# Design review of a minibinder against NEURL4

The target was a 164-residue portion of human Neuralized-like protein 4 (NEURL4). The site considered here was a surface formed by beta strands and their adjoining loops.

Target sequence: TLEFLENHGKNILLSNGNRTATRVASYNQGIVVINQPLVPQLLVQVRIDFLNRQWTSSLVLGVITCAPERLNFPASACALKRAAWLLRGRGVFHNGLKICEKFGPNLDTCPEGTILGLRLDSSGGLHLHVNGVDQGVAVPDVPQPCHALVDLYGQCEQVTIVNP

Starting binder, a helical protein of 93 residues: SDALRLFFEARRIIEEGGDPEEALKKAKEAFELFIKEGNLEFAAWTAVVIVELLKKLGKDPEEIKKWIEIAIELAEKAGNKLLVRIARKLEKE

All structures and binding outcomes were computed, and none was measured. The starting design had no reliable placement on the target. Each candidate was made from, and compared with, the best design up to that point, called the incumbent. Substitutions always refer to the binder, and target residues are identified as such.

## Candidate 1

When Phe7Leu/Trp45Phe was modeled, the complex remained as poor as before. Both substitutions reduced a hydrophobic side chain, one in helix 1 and one in helix 3. Neither design docked convincingly, leaving no contacts to compare, and the start remained the incumbent.

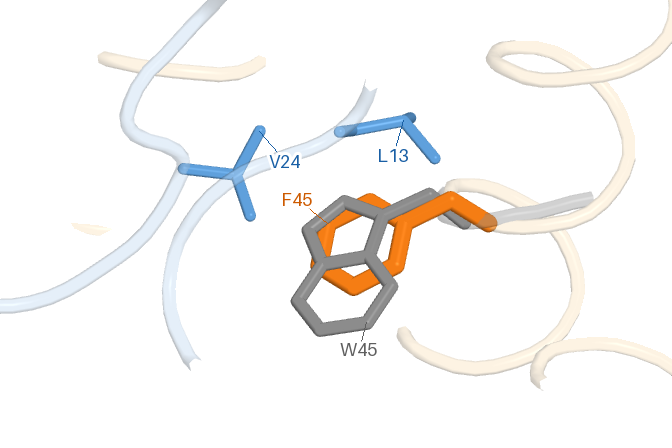
Trp45Phe with target Leu13 and Val24, showing the old side chain in gray, the new one in orange and target residues in blue. Here and below, any dashes link polar atoms that lie close in one sampled model; a bond that most other predictions lack is treated as absent in the text.

## Candidate 2

The Trp45Tyr variant's predicted affinity rose far above the incumbent's. The binder now took a defined position, with Tyr45 resting against target Leu13 and Val24. Tyrosine may have fitted this hydrophobic patch better than the bulkier tryptophan while still covering it with an aromatic face. This candidate became the incumbent.

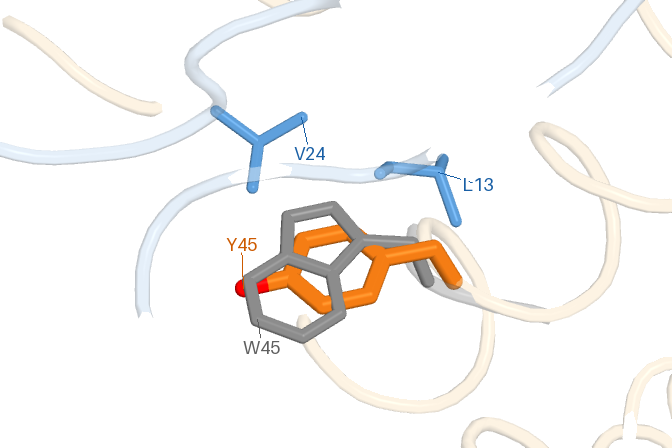
Trp45Tyr with target Leu13 and Val24.

## Candidate 3

With Tyr45Phe/Val49Phe/Glu52Asp, the binder was expected to bind less tightly. Phe45 kept the packing against target Leu13 and Val24, and positions 49 and 52, also in helix 3, had no consistent target contact before or after. Binder Arg5 even gained a salt bridge to target Glu112. The contacts did not explain the decline, and the candidate was dropped.

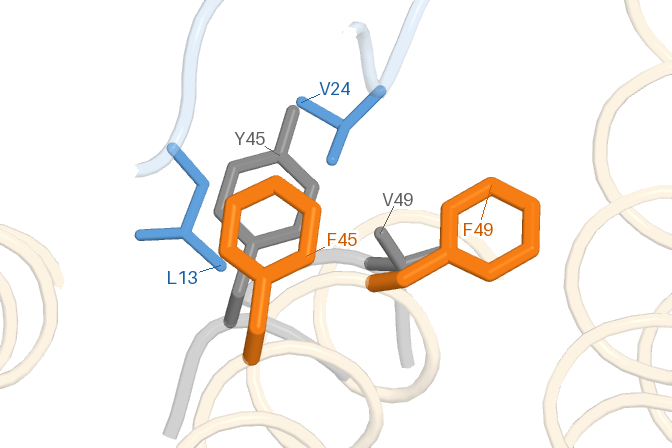
Tyr45Phe/Val49Phe with target Leu13 and Val24.

## Candidate 4

When Arg11Gln/Tyr45Phe was modeled, the complex was greatly destabilized. Arg11 in helix 1 had hydrogen-bonded to the backbone of target Val24, whereas the variant could not be placed reliably. Phe45 had allowed docking in candidate 3, so exchanging the long, charged arginine for a shorter, neutral glutamine was the likelier cause. The incumbent stayed.

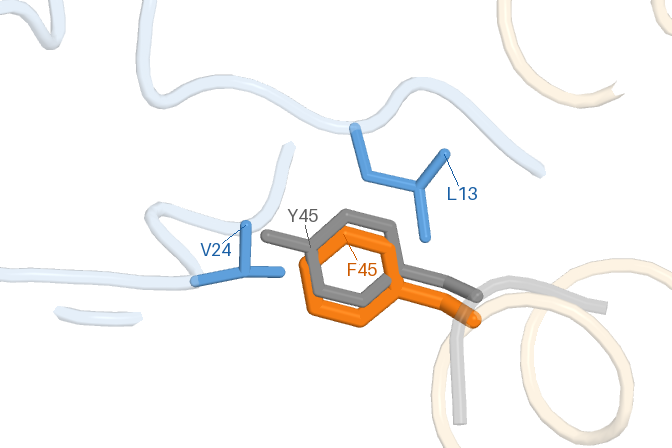
Tyr45Phe with target Leu13 and Val24.

## Candidate 5

The Glu15Tyr/Tyr45Phe variant's predicted affinity sank below the incumbent's. Glu15 in helix 1 had hydrogen-bonded to the backbone of target Ser26. Tyr15 instead packed against target Phe50 and Asn52 and hydrogen-bonded to target Asn52 and Glu157.

The binder also shifted. Its Phe8 moved from target Glu157 to Gln158, and its Arg11 exchanged the bond to target Val24 for packing against target Phe50 and a salt bridge with target Glu157. Binder Phe7 lost target Val24, and Phe45 lost target Leu13. The new contacts apparently did not repay these losses, and neither substitution was kept.

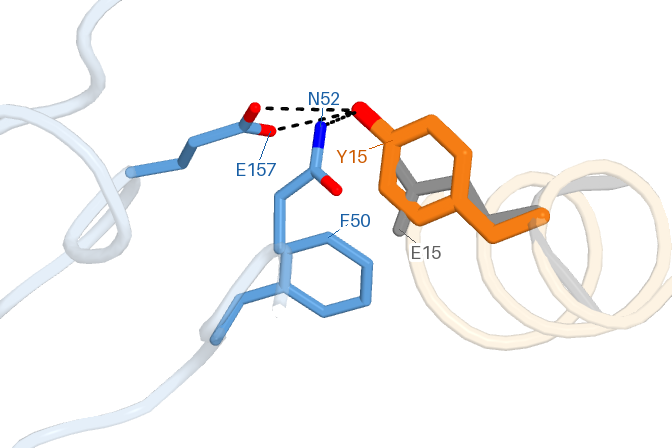
Glu15Tyr with target Phe50, Asn52 and Glu157, the old binder overlaid on the new pose.

## Candidate 6

With Glu15Gln/Tyr45Phe, binding was expected to weaken. Gln15 gave up the bond to target Ser26, lay against target Phe50 and Asn52, and hydrogen-bonded to the backbone of target Leu51. The binder shifted with the same gains and losses elsewhere as in candidate 5, so that movement did not require a bulky ring at position 15. The incumbent was retained.

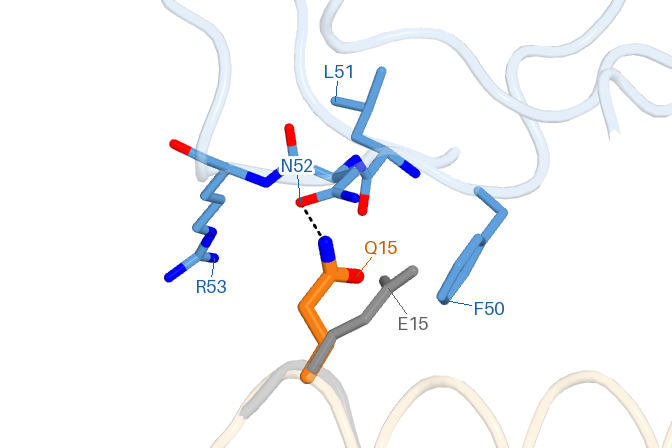
Glu15Gln with target Phe50, Leu51, Asn52 and Arg53, the old binder overlaid on the new pose.

## Candidate 7

When Glu15Leu/Tyr45Phe was modeled, the complex was destabilized. Leu15 met target Phe50 and Asn52 without hydrogen bonding, and the same rearrangement followed. Aromatic, polar and aliphatic replacements had now behaved alike, suggesting that the shifted arrangement was itself less favorable. All three included Tyr45Phe, however, so the effect of losing Glu15 was not isolated. Candidate 2 remained the incumbent.

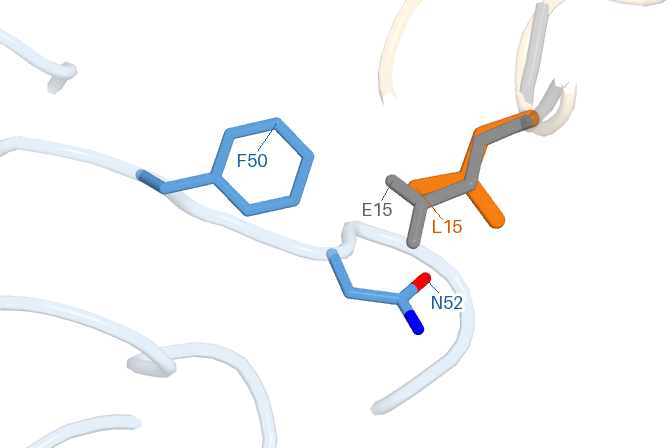
Glu15Leu with target Phe50 and Asn52, the old binder overlaid on the new pose.

## Candidate 8

The Leu4Phe/Glu16Arg variant's predicted affinity climbed far above the incumbent's. In helix 1, Phe4 packed against target Phe50 as leucine had, while Arg16 lost glutamate's marginal contact with target Gln54. Binder Arg11 gained packing against target Val24 and a hydrogen bond to the backbone of target Arg23, despite approaching that residue's positive charge. Binder Glu15 lost its bond to target Ser26.

Aromatic packing and a better-seated Arg11 could explain the gain, though neither substitution was tested alone. Both were carried forward.

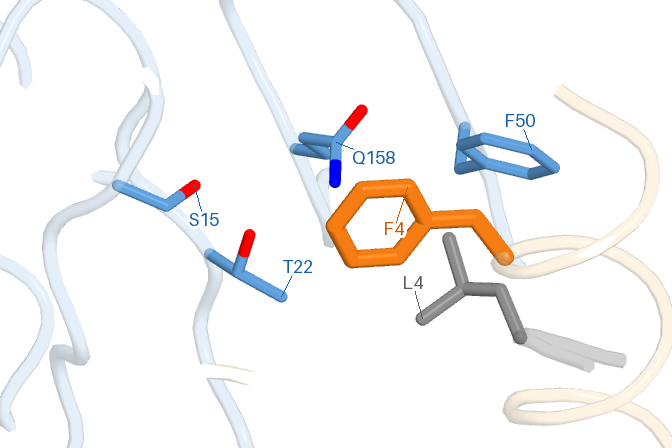
Leu4Phe with target Ser15, Thr22, Phe50 and Gln158.

## Candidate 9

With Phe8Leu/Phe42Asp, the binder was expected to bind far less tightly. Phe8 had covered target Thr22, Phe50 and Glu157, while Phe42 in helix 3 had covered target Leu13, Ser15, Thr22 and Val24. No dependable binding mode survived. Burying aspartate against hydrophobic side chains would be costly, although the smaller residue at position 8 may also have contributed. The pair was rejected.

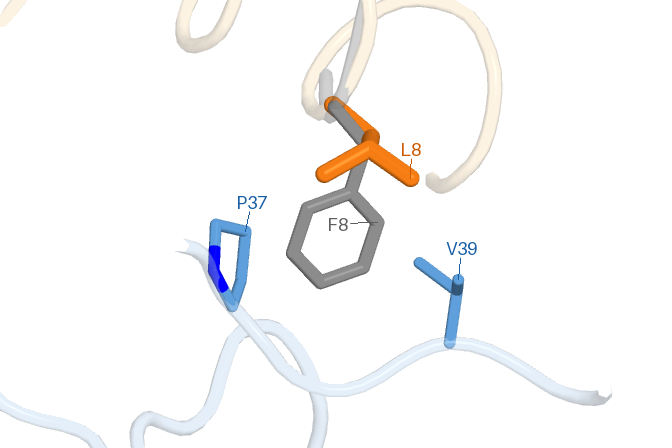
Phe8Leu with target Pro37 and Val39, the old binder overlaid on the new pose.

## Candidate 10

When Phe4Leu/Arg16Glu/Tyr45Leu was modeled, the complex was severely destabilized. The rings facing target Phe50, Leu13 and Val24 from positions 4 and 45 were gone, and docking became uncertain. The two reversions left this design different from candidate 2 only at position 45. Since that candidate had docked, leucine appeared unable to replace the broad aromatic surface there. The incumbent stayed.

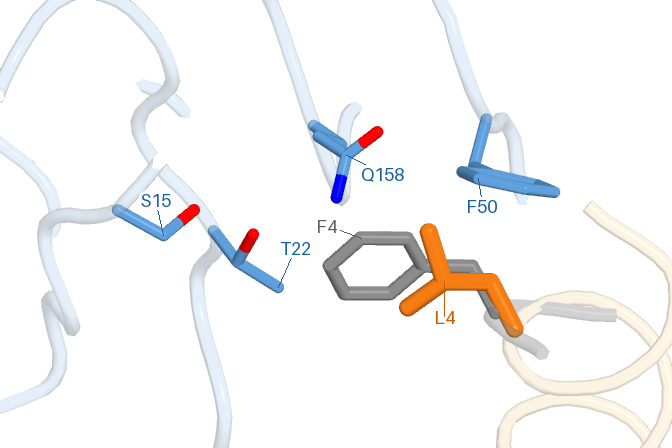
Phe4Leu with target Ser15, Thr22, Phe50 and Gln158.

## Candidate 11

The Phe7Met/Phe8Thr/Arg11Glu/Glu15Asn/Glu41Asn variant's predicted affinity fell far below the incumbent's, and its placement was unreliable. Arg11 had bonded to the backbones of target Arg23 and Ser26 and formed a salt bridge with target Glu157, which a glutamate would tend to repel. The Phe8 ring also went, along with Glu41 against target Ser15 and the light contacts of Phe7 and Glu15. No single cause could be assigned, and nothing was kept.

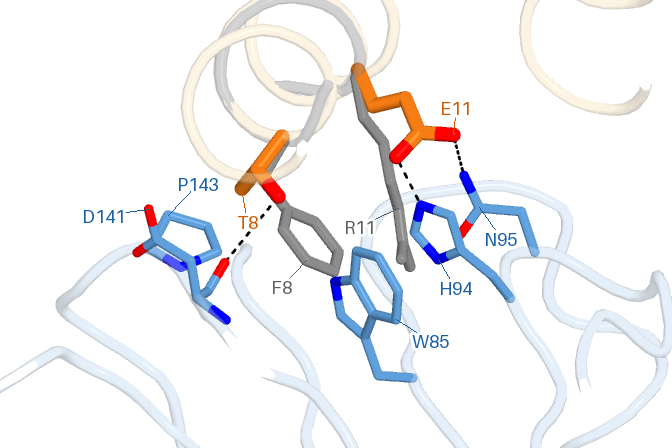
Arg11Glu/Phe8Thr with target Trp85, His94, Asn95, Asp141 and Pro143, the old binder overlaid on the new pose.

## Candidate 12

With Phe4Tyr/Arg16Glu/Tyr45Phe, the binder was expected to hold less tightly. Tyr4 retained target Phe50, added packing against target Gln158 and hydrogen-bonded to target Ser15. Glu16 again grazed target Gln54, and Phe45 kept tyrosine's partners. These contacts offered no clear reason for the decline, but an added hydrogen bond evidently did not guarantee improvement. Candidate 8 remained the incumbent.

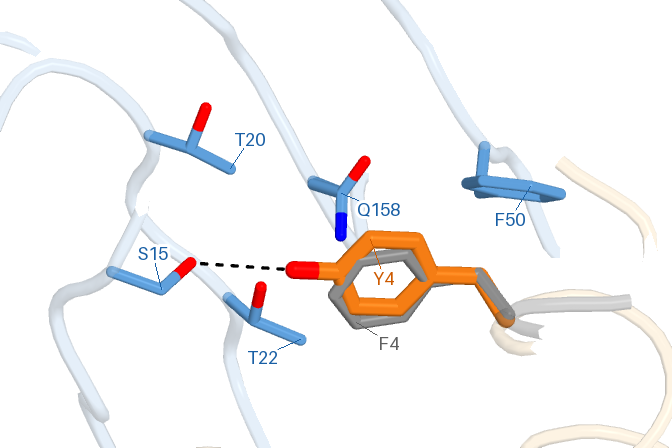
Phe4Tyr with target Ser15, Thr20, Thr22, Phe50 and Gln158.

## Candidate 13

When Tyr45Phe/Leu82Trp/Leu83Ile/Arg85Glu/Ile86Leu was modeled, the complex was stabilized. Phe45 still lay against target Leu13 and Val24. In helix 5, Trp82 brushed target Lys10 and Val24 where leucine had made no regular contact, Ile83 stayed on target Leu13, and positions 85 and 86 remained off the interface.

Because Tyr45Phe had previously appeared only in rejected candidates, helix 5 was the likelier source of the gain. The tyrosine hydroxyl was evidently dispensable, and all five substitutions were carried forward.

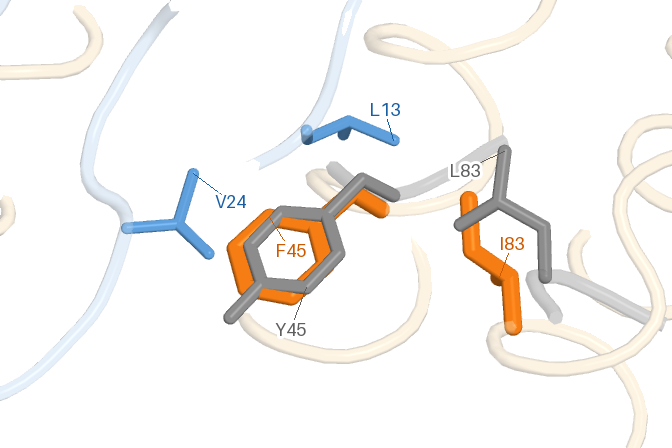
Tyr45Phe/Leu83Ile with target Leu13 and Val24.

## Candidate 14

The Phe8Lys/Arg11Phe variant's predicted affinity sank far below the incumbent's, and no credible docking remained. Phenylalanine could supply neither Arg11's hydrogen bonds to the target backbone nor its salt bridge to target Glu157. Lysine put a charge where Phe8 had packed against target Thr22, Phe50 and Glu157. The aromatic and positive groups therefore seemed not to be interchangeable, and the candidate was dropped.

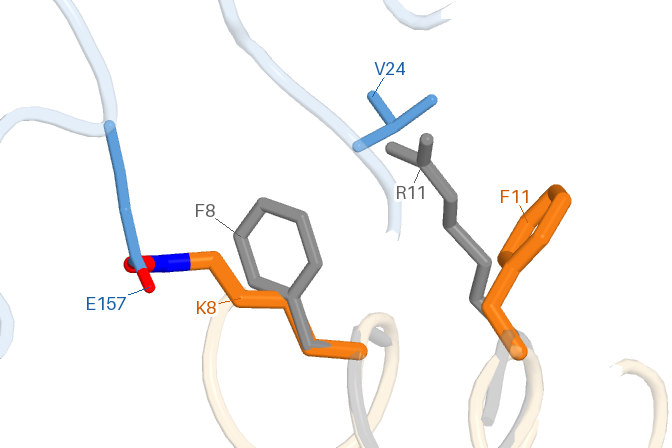
Arg11Phe/Phe8Lys with target Val24 and Glu157, the old binder overlaid on the new pose.

## Candidate 15

With Phe8Thr/Arg11Tyr/Trp82Tyr, binding was expected to be much weaker. Thr8 scarcely reached target Phe50 and Glu157, Tyr11 lay against target Val24 and Ala25 without arginine's polar bonds, and Tyr82 met target Leu13. The binder shifted, giving its Phe4 and Phe7 more packing but separating its Arg12 from target Glu157 and its Phe42 from target Ser15. Packing elsewhere apparently could not replace the lost interactions, and the incumbent stayed.

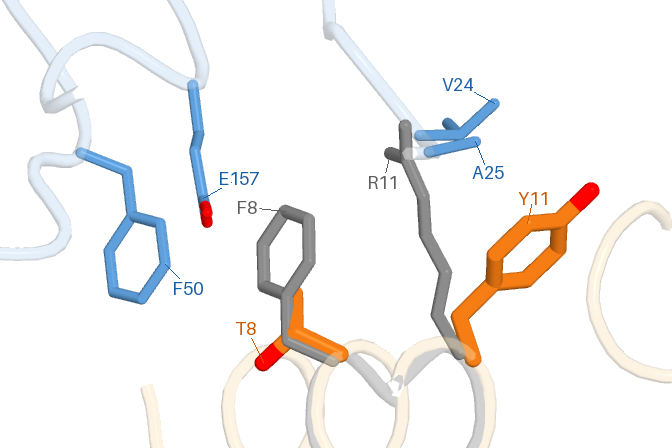
Arg11Tyr/Phe8Thr with target Val24, Ala25, Phe50 and Glu157, the old binder overlaid on the new pose.

## Candidate 16

When Ala27Met/Val49Met/Ile83Leu was modeled, the complex became more stable. Leu83 contacted target Leu13 just as isoleucine had, while positions 27 in helix 2 and 49 in helix 3 made no lasting target contact. A subtler fit or altered packing within the binder was possible, but the contacts did not reveal the cause. This candidate became the incumbent.

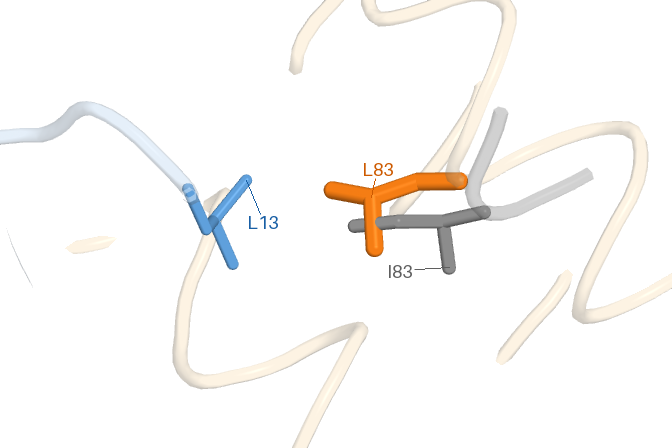
Ile83Leu with target Leu13.

## Candidate 17

The Glu9Gln/Gly17Ser/Lys25Glu/Met27Ala/Val48Ile variant's predicted affinity edged slightly above the incumbent's. None of these positions consistently touched the target before or after. Binder Arg11 regained a hydrogen bond to the backbone of target Ser26, so the small benefit may have been indirect. The whole set was kept, including the return to Ala27.

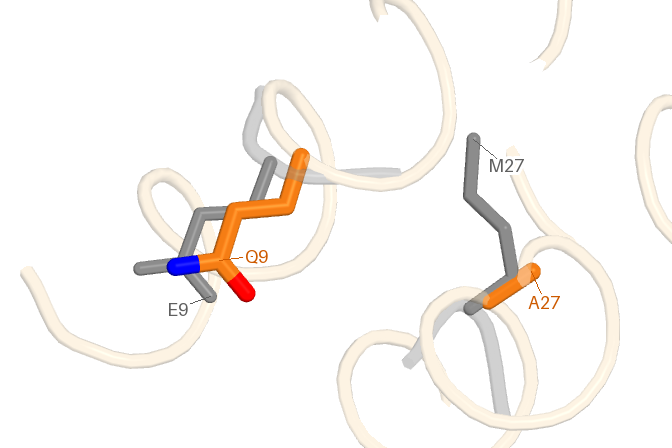
Glu9Gln/Met27Ala, with no target residue near enough to be drawn.

## Candidate 18

With Arg12His/Asn80Leu, the binder was expected to bind less tightly. In helix 1, His12 packed against and hydrogen-bonded to target Asn52 and Glu157, but lacked arginine's salt bridge to the latter. Loop position 80 still only grazed target Leu13. Binder Phe8 gained target Thr22 and binder Glu15 escaped the like charge of target Glu157, while binder Glu41 and Leu83 lost target Leu13. The missing salt bridge and packing plausibly outweighed the gains, and the pair was rejected.

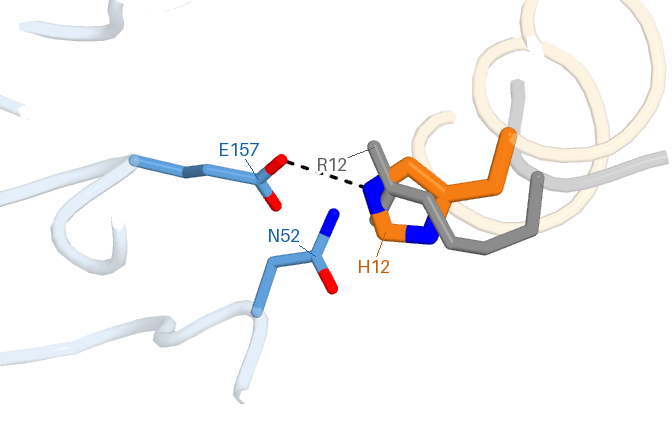
Arg12His with target Asn52 and Glu157.

## The resulting design

Candidate 17 was the best overall, with a confidently modeled interface and predicted binding far better than the start's.

Final sequence: SDAFRLFFQARRIIERSGDPEEALEKAKEAFELFIKEGNLEFAAFTAIMIVELLKKLGKDPEEIKKWIEIAIELAEKAGNKWLVELARKLEKE

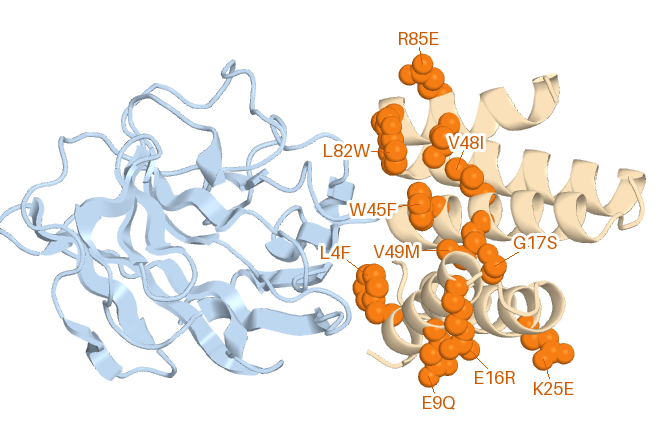
The whole final complex, with the target in pale blue, the binder in pale orange and side chains that differ from the start as orange spheres.

## What this target wants from a binder

The predictions favored covering two hydrophobic areas. Around target Leu13 and Val24, binder Phe42 and Phe45 supplied aromatic packing, with Glu41, Trp82 and Leu83 also enclosing target Leu13. Position 45 accepted tyrosine or phenylalanine, whereas designs with tryptophan or leucine there did not dock reliably. At target Phe50, the favored arrangement had phenylalanines at binder positions 4 and 8.

The favored polar contacts came from arginines. Binder Arg11 reached the backbones of target Arg23 and Ser26, and both it and binder Arg12 formed salt bridges with target Glu157.

The predictions argued against replacing either arginine, putting small or charged residues at binder positions 8 and 42, or accepting new contacts at position 15 at the cost of a shift that reduced packing on target Leu13 and Val24. Most of these preferences came from grouped substitutions, so they supported the arrangement as a whole more firmly than any single residue.